Binder mutations against a TnsA endonuclease N-terminal domain-containing protein

The target surface covered by the binder combined an exposed β-strand edge with a neighbouring, largely nonpolar patch of loop and helix. The target was a TnsA endonuclease N-terminal domain-containing protein from Pseudomonadota, and the binder was a 71-residue miniprotein. All structures and outcomes here were computed, and none was measured.

Target sequence: MRARRFRTQQDIERYVAQGYGHGVGAGYKPWLRVQDVPSRGRSRKVHGLKTGRIHHVLSDLEYRYLAALEFSERVVDIREQFPLLPVASVQDIARRRGIRYPLYAGTTVPFVMTTDFVVTVKSDDGSVREFARTVNLMIWWFTGRAWARGAGFTRLNRSRALISSAC

Starting binder: EDDDFENFPPDYSSEVNGEDVKRELYMNGYTAVFTDKNVYVYDDKTGELIETFDDPKNLPAAIVFIYFLSQ

Computed backbone of the complex, before any changes:
């Protein structure tokens, strides 16, 4: 199985038009699917009892986190492989932070980053809140730049620049 | 005006800077508050306003900003 690649901006636009990264509950389509990644050994399709759909998790950590979410009474929706779109907004934030934004290999197409989960939780008073979780950085490791050094970069910069210079 | 969650009233102040609160996103010790006009990002530990975005429907921007704060 070969990893999905976007060679042009129009390829991304077609993917969005097909509904990837859009919807909620049973209608949500994750941006990254098991068939779109190069390794099957750590990626799984899991039937989601809360959502009534097949979830695409790309690591053992994501699988265990998904299992924990399924046991939580307060979790009412789980959107895995959630894309950070429009890419122009993400690129602007990266530029302001002095971070070189990654491209798909061999192209000029900006990489579509994902967060591992956006989780919807119902509070005791019935209000609905959202949580974003990143349990691994596998996609960012493929770019080989500041993104791959995220954890070390955070420790190095936490006191001097991360909060203030992001503005 | 916007009642996408007709049975889920917000569990937070109904206003920030005179703007109606529509959603909250929690990530890595930060809270992004989405109004009809802006997104306000707060540090949960200090209560300080860290950043304001003038694109009130841009959930990805809030996620990315918070991600870079916490890395």

At the start, the binder's first strand paired with the backbone of target Glu130 and Ala132, while its helix lay across target Leu84, Val90 and Ile93. Each candidate was made from, and compared with, the parent sequence, meaning the best design up to that point.

1. Ile63Phe, in the binder's helix, was predicted to weaken binding. Isoleucine had rested against target Leu84 and Ala132, whereas the phenylalanine candidate could not be placed on the target with confidence. The ring may have been too bulky for this space, and Ile63 was retained.

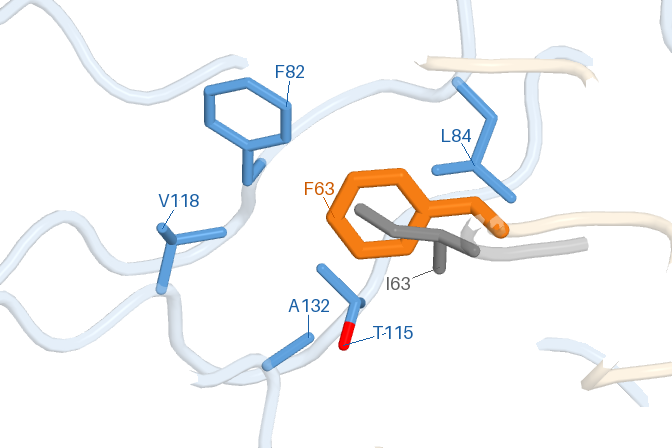
Ile63Phe beside target Phe82, Leu84 and Ala132, with the old side chain in gray, the new one in orange and target residues in blue. These views use one predicted model apiece and draw its polar contacts as dashes; the text counts only contacts that most of the models share.

2. With Glu24Asp, in the first strand, predicted binding was essentially unchanged. The shorter acid kept both the salt bridge to target Arg129 and the backbone pairing with Glu130. The binder shifted, bringing its Phe5 against target Tyr65 and Ala68 but costing its Asp11 and Tyr26 some contact with Arg129. These changes may have offset each other, and the parent sequence stood.

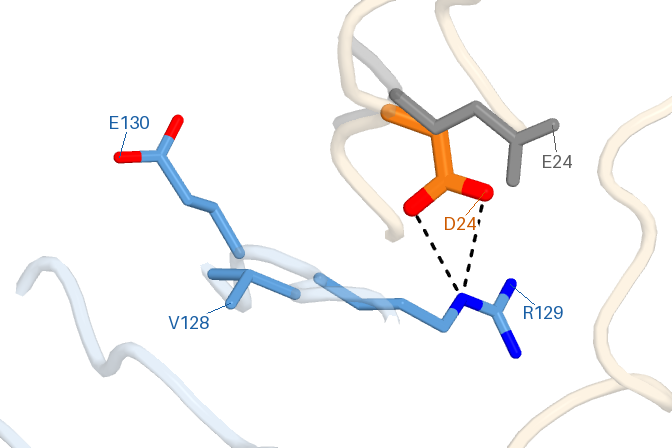
Glu24Asp with target Val128, Arg129 and Glu130.

3. Asp3Glu, in the N-terminal loop, and Pro60Ser, in the helix, together gave a much higher predicted affinity. Neither acid at position 3 touched the target consistently. As the binder repositioned, Ser60 preserved proline's packing against target Leu84 and Leu85 and added a hydrogen bond to the Leu85 backbone. Serine has donor groups that proline lacks, a plausible source of the gain, although neither mutation was tested alone. Both were carried forward.

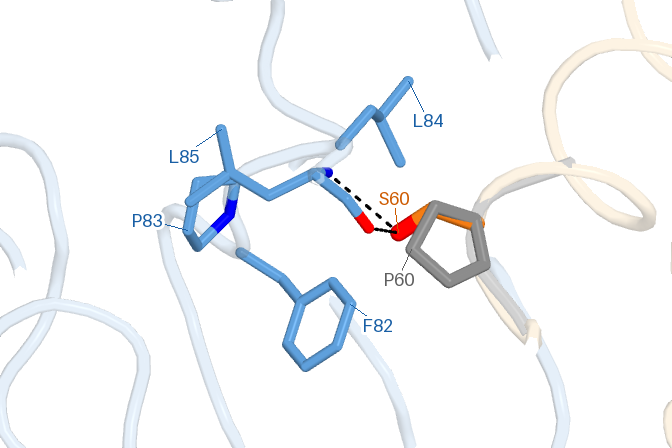
Pro60Ser with target Pro83, Leu84 and Leu85.

4. Leu69Gln, late in the binder's helix, was predicted to be harmless but no improvement. Leucine had only grazed target Arg97, to which glutamine formed a hydrogen bond. The binder also moved, and its Glu6 gained a salt bridge to target Arg74. Such polar pairs may do little more than replace bonds to water. The mutation was not kept.

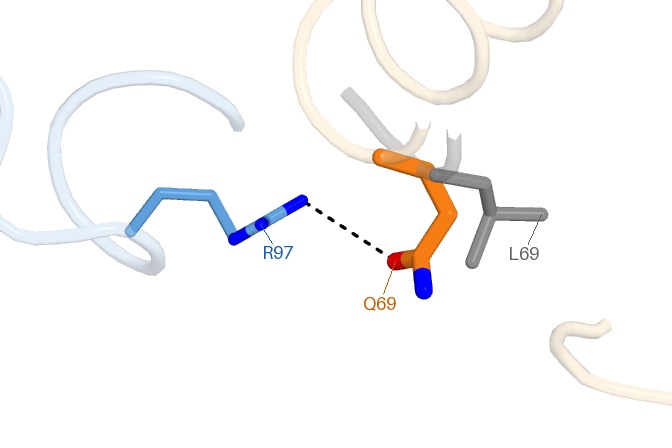
Leu69Gln with target Arg97.

5. The candidate with Leu25Ile, in the first strand, ranked lower and was dropped. Both isomers lay against target Glu130, Phe131 and Ala132, so the contacts did not explain the difference. Branching next to the backbone may have fitted less well.

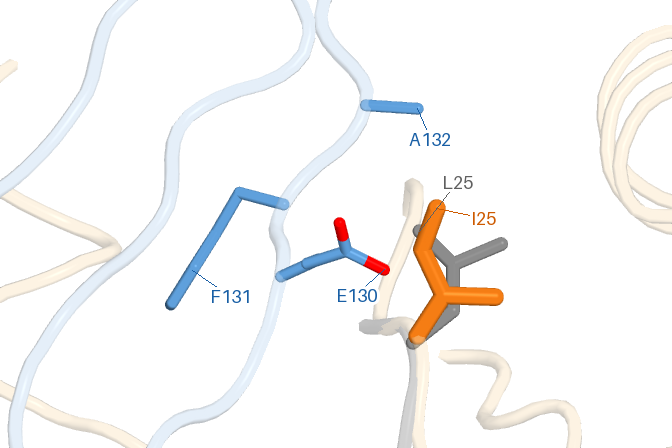
Leu25Ile with target Glu130, Phe131 and Ala132.

6. Glu24Gln was predicted to strengthen binding and entered the parent sequence. Glutamine gave up the salt bridge to target Arg129 but still packed against it, and the strand pairing with Glu130 survived. Since aspartate had kept the bridge without benefit, a negative charge appeared unnecessary here, though the contacts did not reveal why the amide did better.

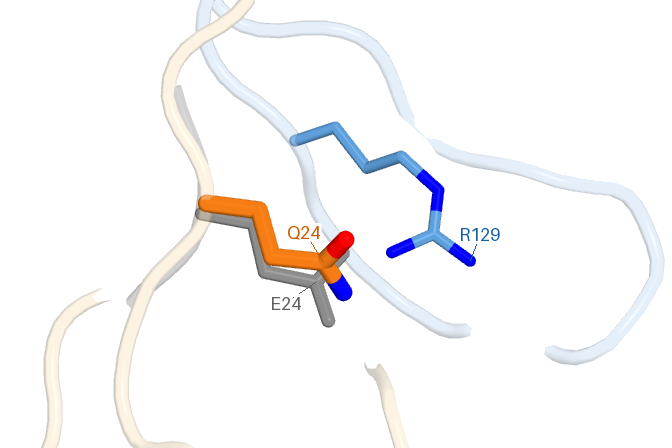
Glu24Gln with target Arg129.

7. Predicted affinity was lower with Arg23Leu, also in the first strand. Arginine had formed a salt bridge with target Glu130, despite lying near the like charge of target Arg79. Leucine could only pack against the glutamate. The shifted binder gained a hydrogen bond from Tyr26 to target Arg129 and contact between Phe65 and target Ile93, which apparently did not repay the lost charge pair. Arg23 stayed.

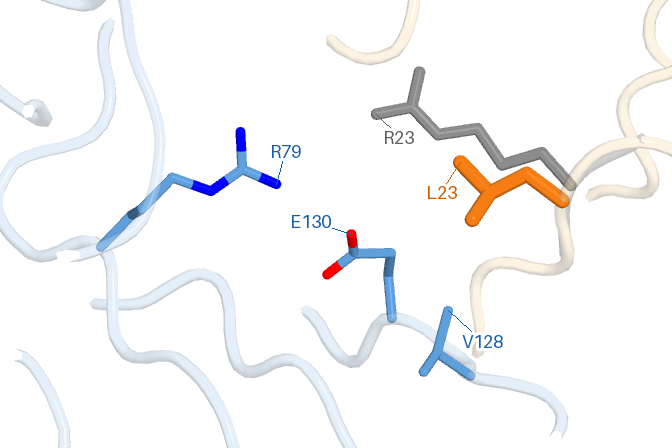
Arg23Leu with target Arg79, Val128 and Glu130.

8. Leu25Met left predicted binding about the same and was not adopted. Of leucine's three partners on the target strand, Glu130, Phe131 and Ala132, methionine retained only Glu130. Isoleucine had kept all three and fared worse, suggesting that side-chain shape mattered more here than the extent of contact.

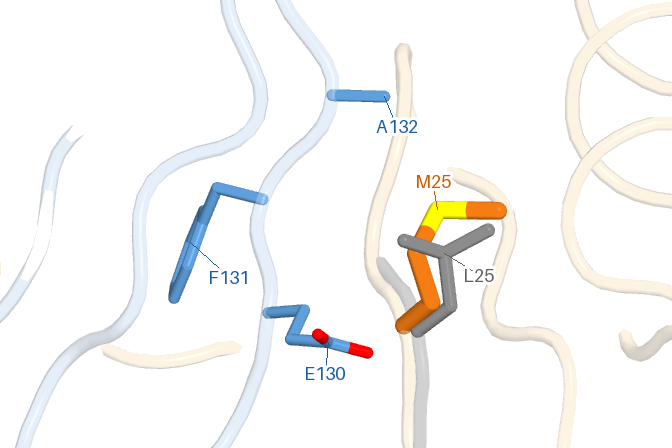
Leu25Met with target Glu130, Phe131 and Ala132.

9. Val64Ala, in the helix, improved predicted binding and was carried forward. Valine had touched target Leu84, Val90 and Ile93, while alanine reached only Val90. Nearby, however, binder Ser60 gained a hydrogen bond to the target Pro83 backbone, binder Phe65 met target Ile93, and binder Tyr67 met target Met113. The smaller residue, which also favors helices, probably let its neighbours settle against the surface.

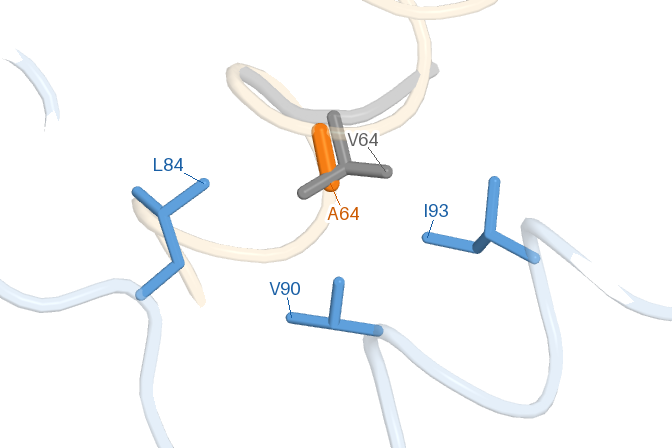
Val64Ala with target Leu84, Val90 and Ile93.

10. Arg23His, combined with Asn58Val in the loop before the helix, was predicted to be harmful. Histidine scarcely reached target Glu130, so the salt bridge disappeared. Valine could not reproduce asparagine's hydrogen bond to target Ser89 and only brushed Leu85. Other contacts were both gained and lost. Either mutation could have been responsible, although the result agreed with that of Arg23Leu, and both were discarded.

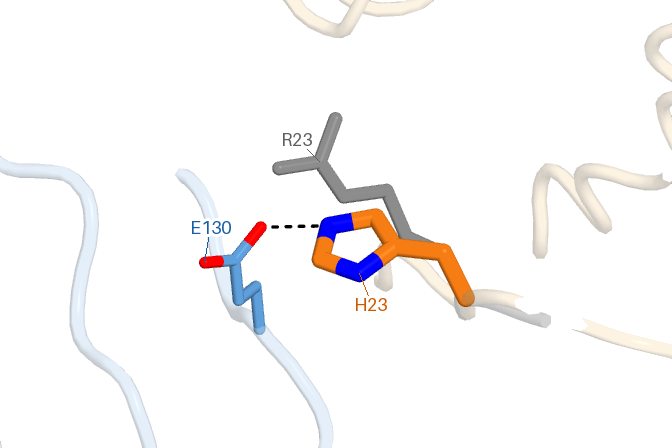
Arg23His with target Glu130.

11. Pro10Val and Ser14Gly, both in the N-terminal loop, ranked higher as a pair and were kept. Position 10 held its backbone hydrogen bond to target Arg129, and position 14 had no lasting contact before or after. Elsewhere, binder Phe5 traded target Val119 for Ala68 and Ser72, and binder Glu6 bonded to Ser72, while binder Pro9 and Ile63 each lost a contact. A more flexible loop may have found a better placement, but the mutations' contributions could not be separated.

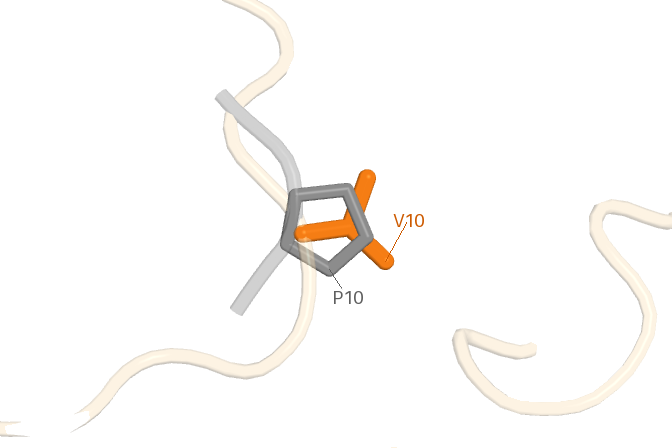
Pro10Val, with no target residue near enough to be drawn.

12. Predicted binding was little changed by Phe5Met, in the same loop. Methionine preserved the ring's contacts with target Tyr65, Ala68, Leu69 and Phe131, losing those with Ser72 and Val75. A flexible nonpolar chain seemed sufficient for this patch, but the parent sequence kept phenylalanine.

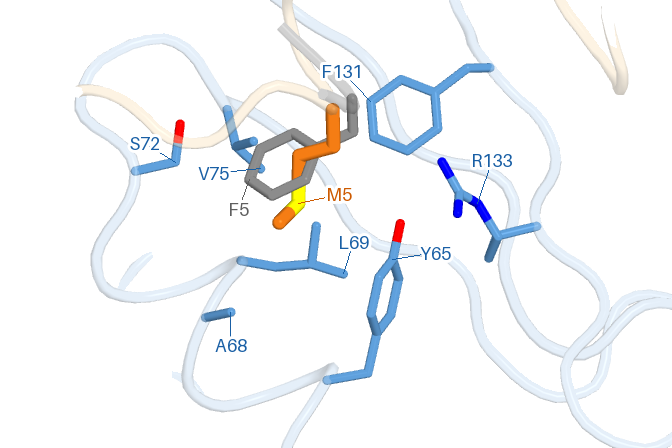
Phe5Met with target Tyr65, Ala68, Leu69 and Phe131.

13. Leu25Arg was predicted to weaken binding greatly and was rejected. Arginine made a salt bridge to target Glu130, but lost leucine's contact with Phe131 and brought positive charge close to target Arg79. The binder shifted, its Leu59 and Ile63 lost contact with target Phe82 and Ala132 respectively, and its Glu6 lost the bond to target Ser72. Repulsion and disturbed nonpolar packing probably outweighed the new bridge.

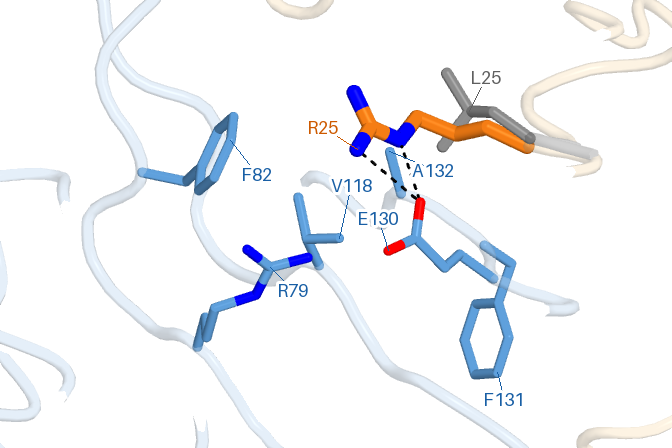
Leu25Arg with target Arg79, Glu130 and Phe131.

14. With Ser60Lys, predicted binding was reduced. Serine had hydrogen-bonded to the backbone of target Pro83 and Leu85. Lysine lost both bonds and the packing against Leu84, reaching instead to the backbone of target Gly21. Binder Asn58, Leu59 and Phe68 also lost contacts, suggesting that the long chain unsettled the helix's fit. Ser60 remained.

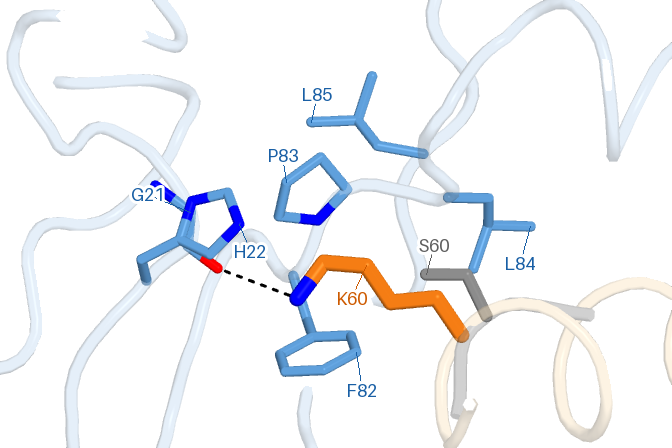
Ser60Lys with target Gly21, Pro83, Leu84 and Leu85.

15. Glu6Asp, in the N-terminal loop, together with Leu25Phe ranked lower, and neither was kept. Aspartate exchanged the hydrogen bond to target Ser72 for a salt bridge to Arg74. Phenylalanine added target Ala132 to leucine's contacts, but the binder moved and its Ile63 lost that same residue. The ring may have crowded Ile63, though the loop mutation could equally have caused the decline.

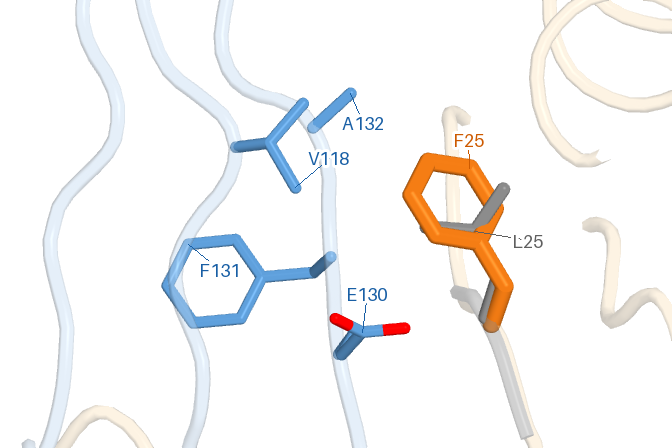
Leu25Phe with target Glu130, Phe131 and Ala132.

16. Ala61Leu, in the helix, gave a higher predicted affinity and was adopted. Alanine had hardly reached target Ile93, whereas leucine packed against both Ser89 and Ile93, probably covering nonpolar surface that had been left open. The N-terminal loop also rearranged, with binder Glu3 meeting target Tyr65, and binder Phe5 leaving target Tyr65, Ala68 and Ser72 for Val119 and a backbone hydrogen bond with Arg74.

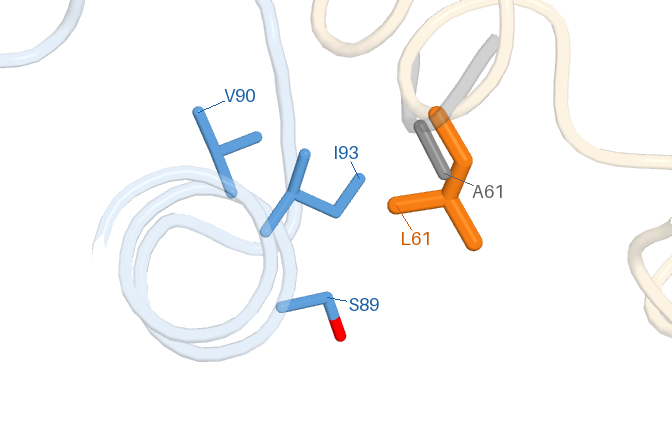
Ala61Leu with target Ser89, Val90 and Ile93.

The best design overall carried Asp3Glu, Pro10Val, Ser14Gly, Glu24Gln, Pro60Ser, Ala61Leu and Val64Ala. It ranked far higher than the starting binder, and its interface was predicted with confidence.

Final binder: EDEDFENFPVDYSGEVNGEDVKRQLYMNGYTAVFTDKNVYVYDDKTGELIETFDDPKNLSLAIAFIYFLSQ

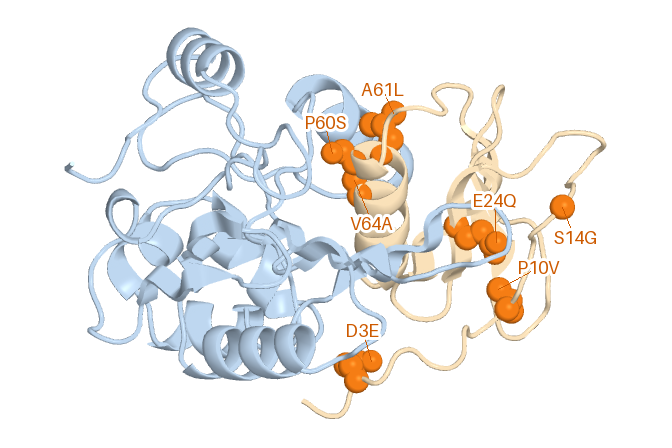
The final complex, with the target in pale blue, the binder in pale orange and side chains that differ from the start as orange spheres.

Along the target's strand edge, the predictions favored backbone pairing of binder residues 22, 24 and 26 with target Val128, Glu130 and Ala132. The preferred binder side chains were arginine at 23, facing target Glu130, neutral glutamine at 24, and leucine or methionine at 25. In the binder's N-terminal loop, either phenylalanine or methionine at 5 served to cover the patch around target Leu69 and Phe131.

On the binder's helix, the predictions favored a small hydrogen-bonding residue at 60 against the backbone of target Pro83 and Leu85, leucine at 61 over target Ile93, isoleucine at 63 between target Leu84 and Ala132, and alanine at 64 against target Val90. Binder Tyr67 and Phe68, never varied, extended the modelled packing to target Met113 and Ile99. The predictions argued against phenylalanine at 63, lysine at 60, isoleucine or especially arginine at 25, and giving up arginine at 23. An added salt bridge or hydrogen bond did not by itself raise predicted affinity.